# Interface edits in a minibinder against a short-chain dehydrogenase

The binder covers an extended stretch near the target's N terminus, including a short exposed strand, and the adjoining faces of two helices, where hydrophobic side chains lie among charged ones. The target is a short-chain dehydrogenase from Gammaproteobacteria, possibly a single domain of it. The binder has 69 residues, arranged in three helices and two strands.

Target sequence: MSMLPGFALPEDLLCVSQDAEAGLPIDAITCALDRADSVLMLLEDHLDGDKPLLSNRVLSSVIWDVRGTLGLIKTLAMYGDASSVPMGQKGGAL

Starting binder: SAELRAEDLLLLELVRQMLEKGRKALANVAPETEVEVPVQIPKGPTYIARFNKAQWAKMRRQYLRHYGD

Predicted structure:
Amino acid sequence: MSMLPGFALPEDLLCVSQDAEAGLPIDAITCALDRADSVLMLLEDHLDGDKPLLSNRVLSSVIWDVRGTLGLIKTLAMYGDASSVPMGQKGGAL
Amino acid sequence: SAELRAEDLLLLELVRQMLEKGRKALANVAPETEVEVPVQIPKGPTYIARFNKAQWAKMRRQYLRHYGD
């Protein structure tokens, strides 16, 4: 049995499909950013000082989700960059 | 958490897809064989996830740690 490279987070196992249209997927990126920001706003509210402390499990889960979302955004951004047409061939992005 | 909702947890949505689709895809393959499953994100292109049974099992443990009781 060959050993596969390890992964730290589930999003490490994801890539954008080769069937995807070229270009920067701005709507997906902004949607993902909004979700991460919403989760961080929840965390900020709980650290405001007048609410019960969150358990370490909940804090870990919030951080895990946000880190995963940032990884997904990075993948979308790198896909947008990598799918640009080289200078010798015009086209692709609209 | 009292205010966390599924629609706010993007990674949760993706991992659920990976686990369910992976469970089906891995049912009849050798343990070291990688499968590919499509994963959908809001307003974006399809992702492809690649993993074998051991990686699926690790991902399931992470999911249960963070989203299970």

Every structure and binding call here comes from prediction, and none has been measured. Each variant is built on and compared with the reference, the best design so far, which is initially the starting binder. Residues belong to the binder unless marked as the target's.

## The strand pairing and the surface around target R35

Honestly, the T46R variant looks like a step backward in predicted binding. T46 sits in the loop before strand 2 and makes a backbone-to-backbone hydrogen bond with target S17. Arginine could in principle keep that bond, but the variant cannot be placed reliably on the target, so the cause is unclear.

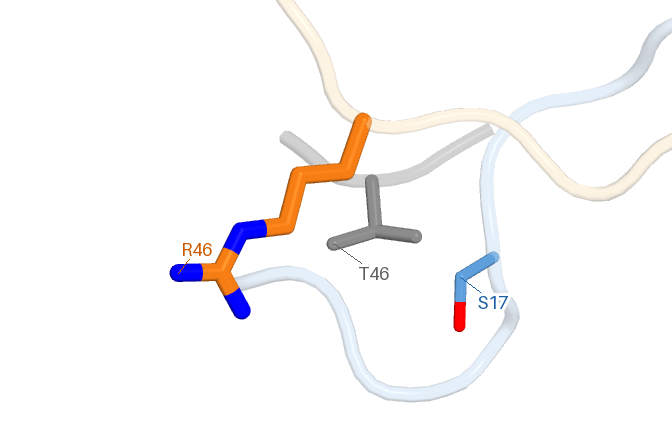
T46R overlaid on the reference pose near target S17, with the old side chain gray, the new one orange and the target blue. Dashes in these pictures mark polar contacts in a single prediction; some don't hold up in repeat predictions, and the text doesn't count them.

Looking at E13I with R50D, the predicted verdict is strongly unfavorable. In the reference, E13 in helix 2 forms a salt bridge with target R35, and R50 in strand 2 pairs with the backbone of target L13. The variant has no dependable bound arrangement. Isoleucine cannot form the salt bridge, and aspartate is a poor strand former, so either edit could contribute.

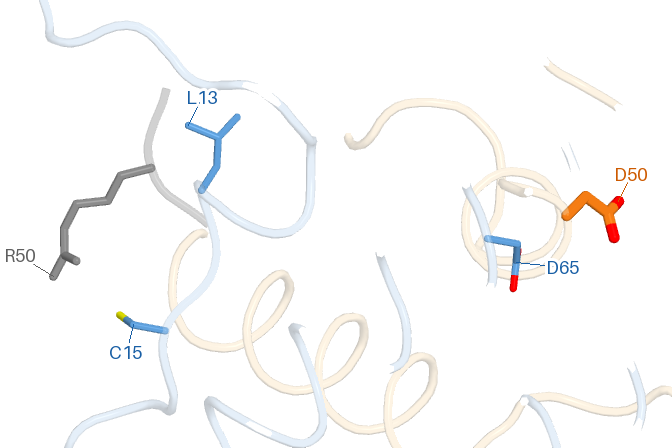
R50D overlaid on the reference pose, with target L13, C15 and D65.

E7Q, when placed in the reference, leaves predicted binding about where it was. This helix 1 residue hydrogen-bonds to target R35 through its backbone both before and after, which may be why its charge matters little. Backbone bonds from L64 and R65 to target R57 drop out at no evident cost. The edit is not kept.

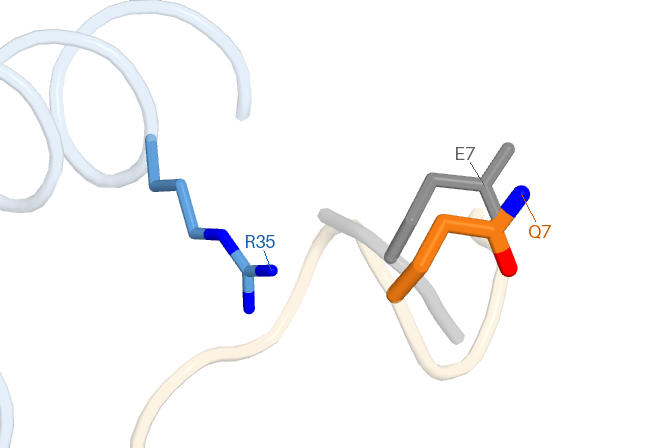
E7Q beside target R35.

The computed binding call for L10M with V39R is a large loss. L10 in helix 2 nestles among target A32, R35, T69 and L72, while V39 in strand 1 rests on target L14. No trustworthy complex emerges for the variant. Methionine may fit the first site less well, or arginine may be unwelcome beside a hydrophobic partner at the second.

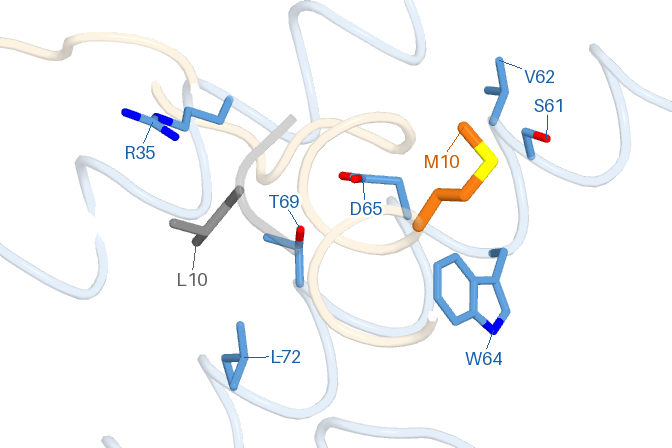
L10M overlaid on the reference pose, with target residues including R35, D65, T69 and L72.

Here L9Q and P42V are examined, and modelled binding is essentially unaffected. Both lie in loops. L9 touches target V39 and D65, whereas Q9 keeps only the latter, and V42 gives up the proline's contact with target C31. K43 takes up that contact but loses those with target D27 and A28. The loops seem able to adjust, and the reference stands.

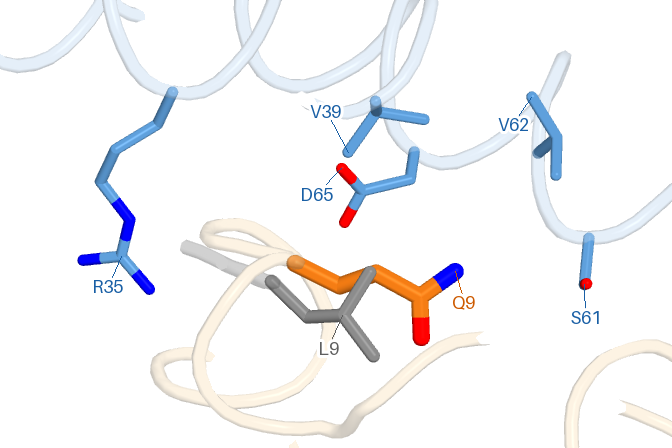
L9Q with target R35, V39, S61, V62 and D65.

## Helix 3 and the hydrophobic side of the strands

The predicted outcome of M59F with H66L is a large loss of binding. In helix 3 of the reference, M59 lies against target P10, and H66 hydrogen-bonds to target S61 while leaning on target W64. The variant's placement is uncertain. A rigid ring may crowd position 59, and leucine cannot make the histidine's side-chain bond, but this variant alone cannot separate the two effects.

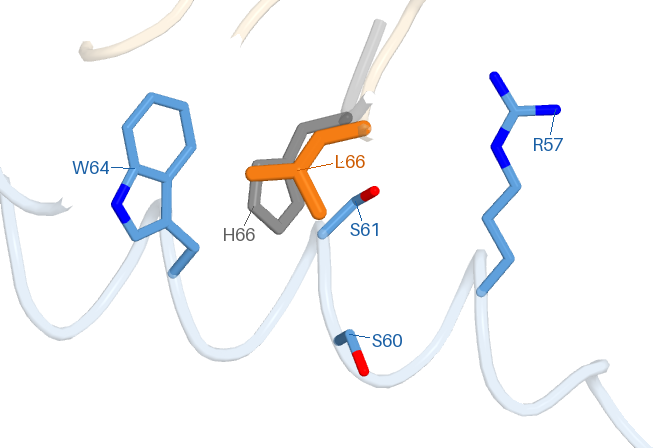
H66L with target R57, S60, S61 and W64.

The variant carrying D8Q and A49L looks like a step backward in the prediction. D8, in a loop, only grazes target R35 and V39, and A49 in strand 2 only grazes target L13 and L14. With no reliable model of the new complex, these light contacts do not explain the decline.

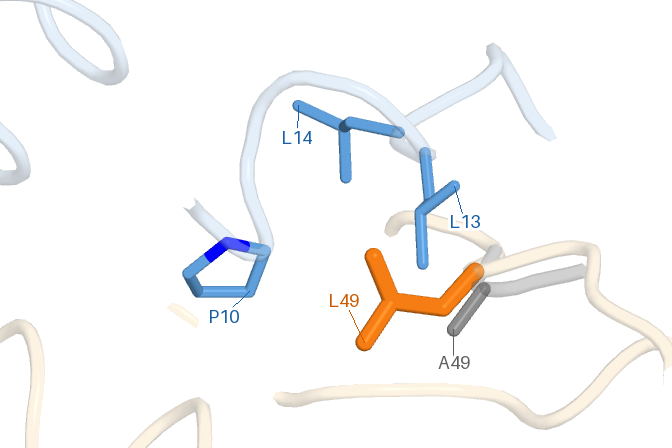
A49L with target P10, L13 and L14.

For V39F with Y47N, the computed verdict is strongly unfavorable. V39 and Y47 both touch target L14, and from strand 2 the tyrosine also reaches target C15, L72 and L76 and hydrogen-bonds to the backbone of target L72. The variant finds no convincing fit. A small polar asparagine probably suits this greasy patch poorly, though phenylalanine could also overfill the valine's place.

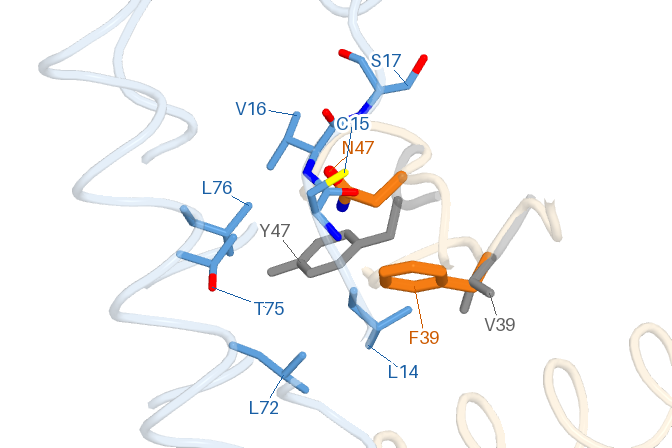
Y47N and V39F overlaid on the reference pose, with target residues including L14, C15, L72 and L76.

M59L and H66L, placed together in the reference, leave expected binding about where it was. L59 keeps the contact with target P10. L66 loses the side-chain hydrogen bond to target S61, but keeps the backbone one and still touches target W64. Since H66L is tolerated here, phenylalanine at 59 is the likely problem in the earlier M59F and H66L pair. The reference does not change.

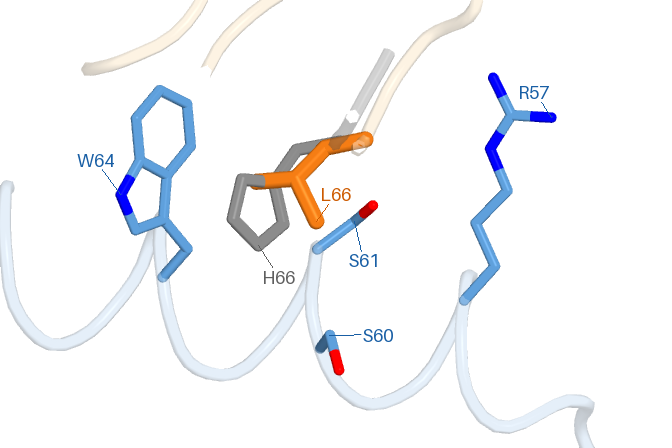
H66L among target R57, S60, S61 and W64.

The predicted call for E34Q with D69M is no change. Loop position 34 makes no lasting contact with the target as either residue, and at the C terminus methionine loses the aspartate's faint touch on target R57. Both positions appear peripheral, and neither edit is kept.

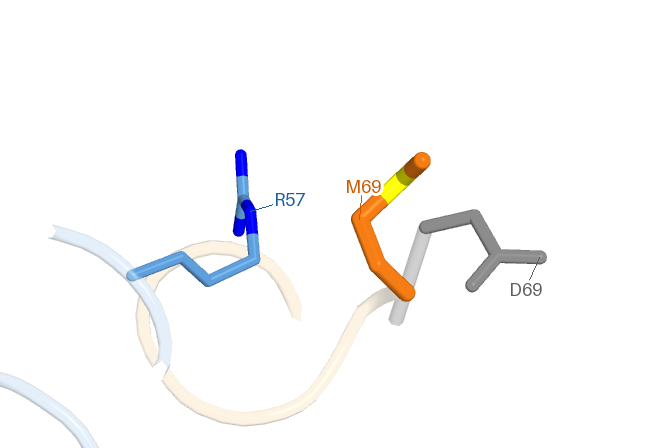
D69M with target R57.

Here L9K and I48D are examined, and predicted binding is greatly diminished. L9 normally touches target V39 and D65, while I48 pairs its backbone with target C15 and lies against target S17. The new contacts cannot be read with confidence. Position 9 has already accepted glutamine, which casts suspicion on aspartate weakening the strand, although lysine's charge may also matter.

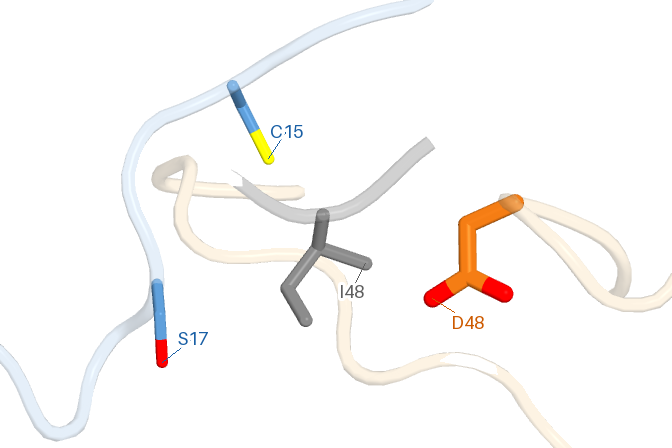
I48D overlaid on the reference pose, with target C15 and S17.

The modelled outcome of Q62M is no real change in binding. Q62 in helix 3 hydrogen-bonds to the backbone of target A8 and touches target P10 and W64, whereas methionine lies against target L9 and P10. Helix 2 contacts shift as well, with L12 and V15 now meeting target W64. New nonpolar contact may offset the lost bond. Q62 stays.

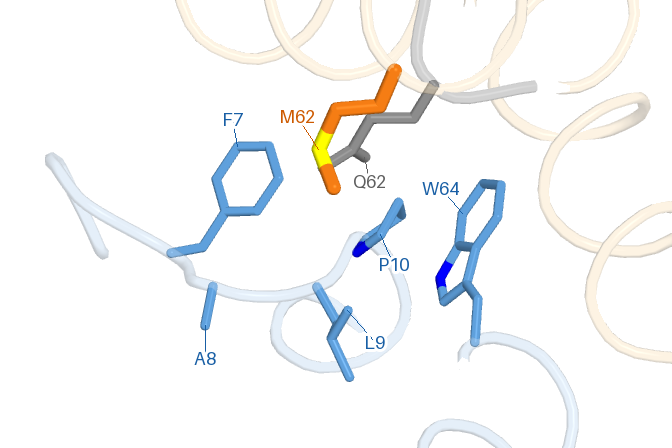
Q62M with target F7, A8, L9, P10 and W64.

Honestly, M18Y with P45Y looks like a setback for predicted binding. M18 in helix 2 covers target L13 and L14, and P45, in the loop between the strands, fits against target V16, P25 and L76. The variant has no well-defined position on the target. Either site may lack room for tyrosine, and losing proline may loosen the loop.

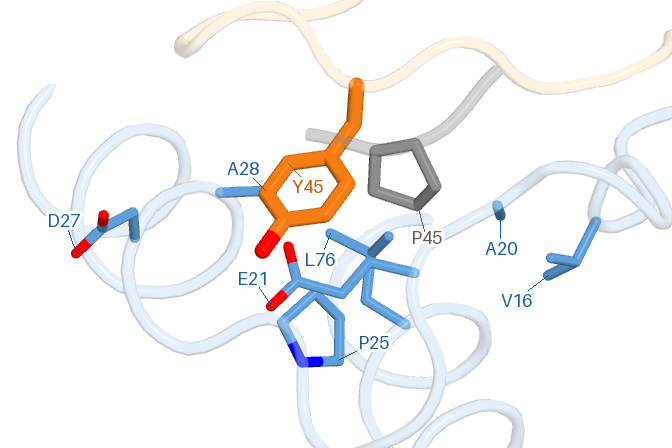
P45Y with target residues including V16, A20, P25 and L76.

Looking at V39E with P42Q, the modelled verdict is strongly unfavorable. The edits put polar groups where V39 meets target L14 and P42 meets target C31, and no credible complex results. Arginine, phenylalanine and glutamate at 39 all accompany large losses, suggesting a need for a small hydrophobic residue, though each comes with a second edit.

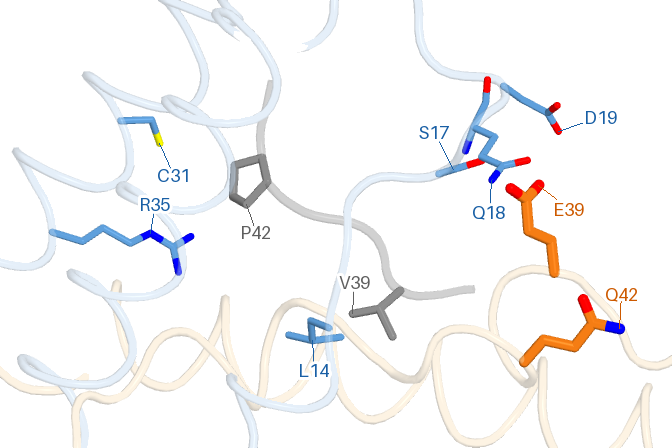
P42Q and V39E overlaid on the reference pose, with target residues including L14, S17, C31 and R35.

## The target's helical face and N-terminal segment

L11H and Y47L, placed in the reference, shift predicted binding very favorably. L11 in helix 2 touches target E11, W64 and D65. Histidine keeps the backbone bond to target D65, adds a hydrogen bond to target E11 and reaches target G68, so a polar ring plausibly suits this acidic site. L47 gives up the tyrosine's contacts with target L72 and L76 and lies along target L14, C15 and V16, while I41 picks up target L72. Unlike asparagine, leucine keeps this patch hydrophobic. The credit cannot be divided, and both edits enter the new reference.

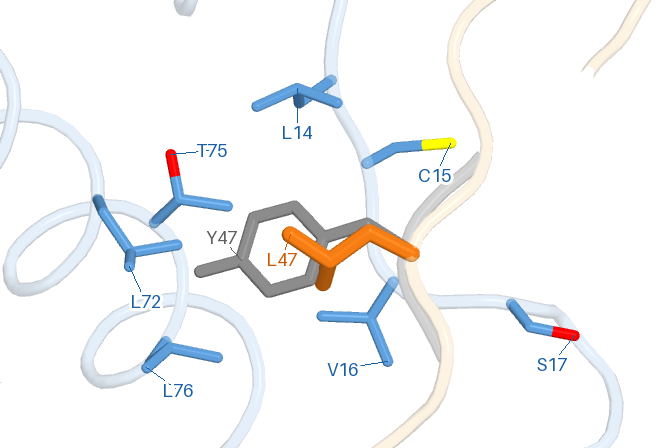
Y47L with target residues including L14, C15, V16, L72 and L76.

The computed call for H11N with Q62N is a large loss. N11 still hydrogen-bonds to target E11 but no longer reaches target G68. N62, one carbon shorter than glutamine, keeps target W64 but loses target P10 and the bond to target A8. Methionine at 62 also lacks that bond and is tolerated, so reduced packing at one or both sites seems the likelier cause. H11 and Q62 remain.

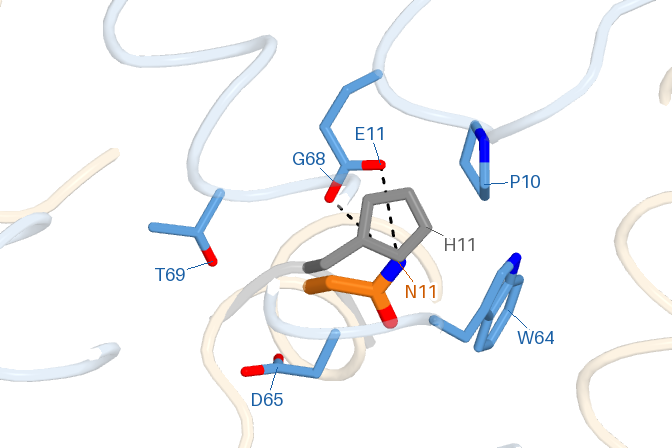
H11N with target residues including E11, W64, D65 and G68.

Here E7L and D8G are examined, and expected binding is enhanced. At the end of helix 1, E7 in the current reference only brushes target R35, whereas L7 lightly touches the hydrophobic target residues V39, L42 and V62. G8 replaces the aspartate's glancing contacts with a backbone hydrogen bond to target R35. Glycine may ease the turn, and leucine may suit the nonpolar surface. Both edits are carried forward.

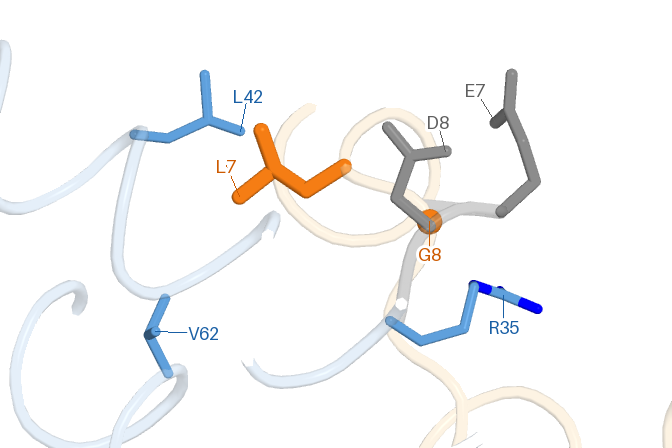
D8G and E7L with target R35, L42 and V62.

The predicted outcome of M59L alone is a gain in binding, and it joins the reference. M59 now touches target F7, P10 and L13, and leucine keeps the last two, while binder L14 gains a contact with target L14. The contacts do not clearly explain the gain, though a less flexible side chain may settle here more readily. The earlier neutral result for M59L could reflect its partner H66L or the different reference.

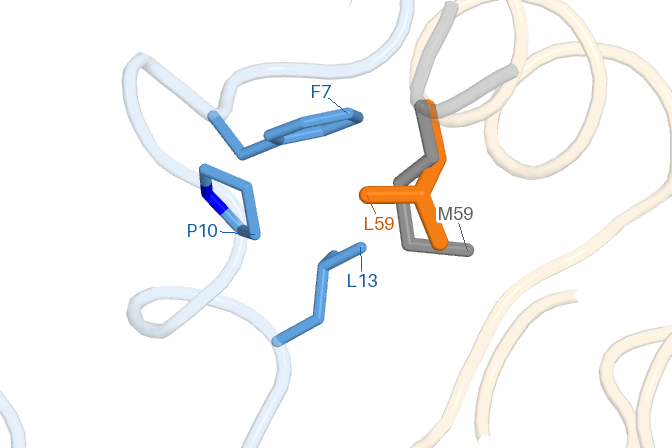
M59L with target F7, P10 and L13.

## The whole interface

The best design overall carries E7L, D8G, L11H, Y47L and M59L. It is predicted to bind far better than the start, and its interface is modelled with confidence.

Final binder: SAELRALGLLHLELVRQMLEKGRKALANVAPETEVEVPVQIPKGPTLIARFNKAQWAKLRRQYLRHYGD

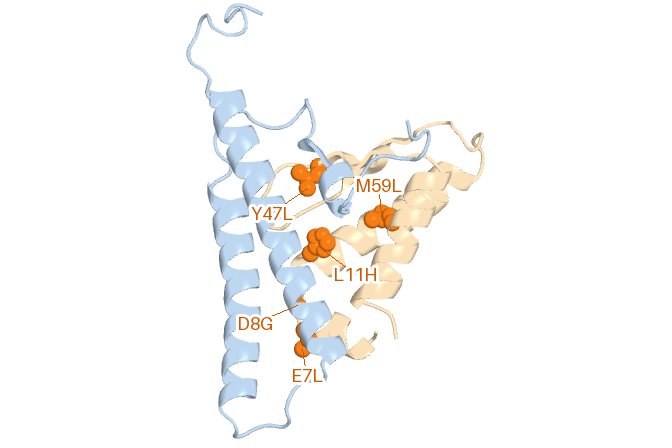
The whole final complex, with the target pale blue, the binder pale orange and side chains that differ from the start as orange spheres.

The predictions favor a binder that pairs the backbone of positions 46, 48 and 50 with target S17, C15 and L13, and covers the neighboring hydrophobic surface with M18, V39, I41, P45 and L47. On the helical face they favor L10 against target A32 and R35, an acidic residue at 13 opposite target R35, and histidine at 11, which both hydrogen-bonds and packs. Leucine at 7 with glycine at 8 suits the first turn, and leucine at 59 suits target P10 and L13. Of the retained edits, only M59L is supported in isolation.

The predictions disfavor arginine at 46 and, most likely, phenylalanine at 59. Paired edits also caution against charge or bulk at 39, asparagine at 47, aspartate at 48 or 50, tyrosines at 18 and 45, and shortening both 11 and 62. Positions 34 and 69 appear more forgiving. Broadly, this target is expected to prefer an intact strand pairing flanked by moderately sized hydrophobic side chains, with polar groups placed where it offers them a partner.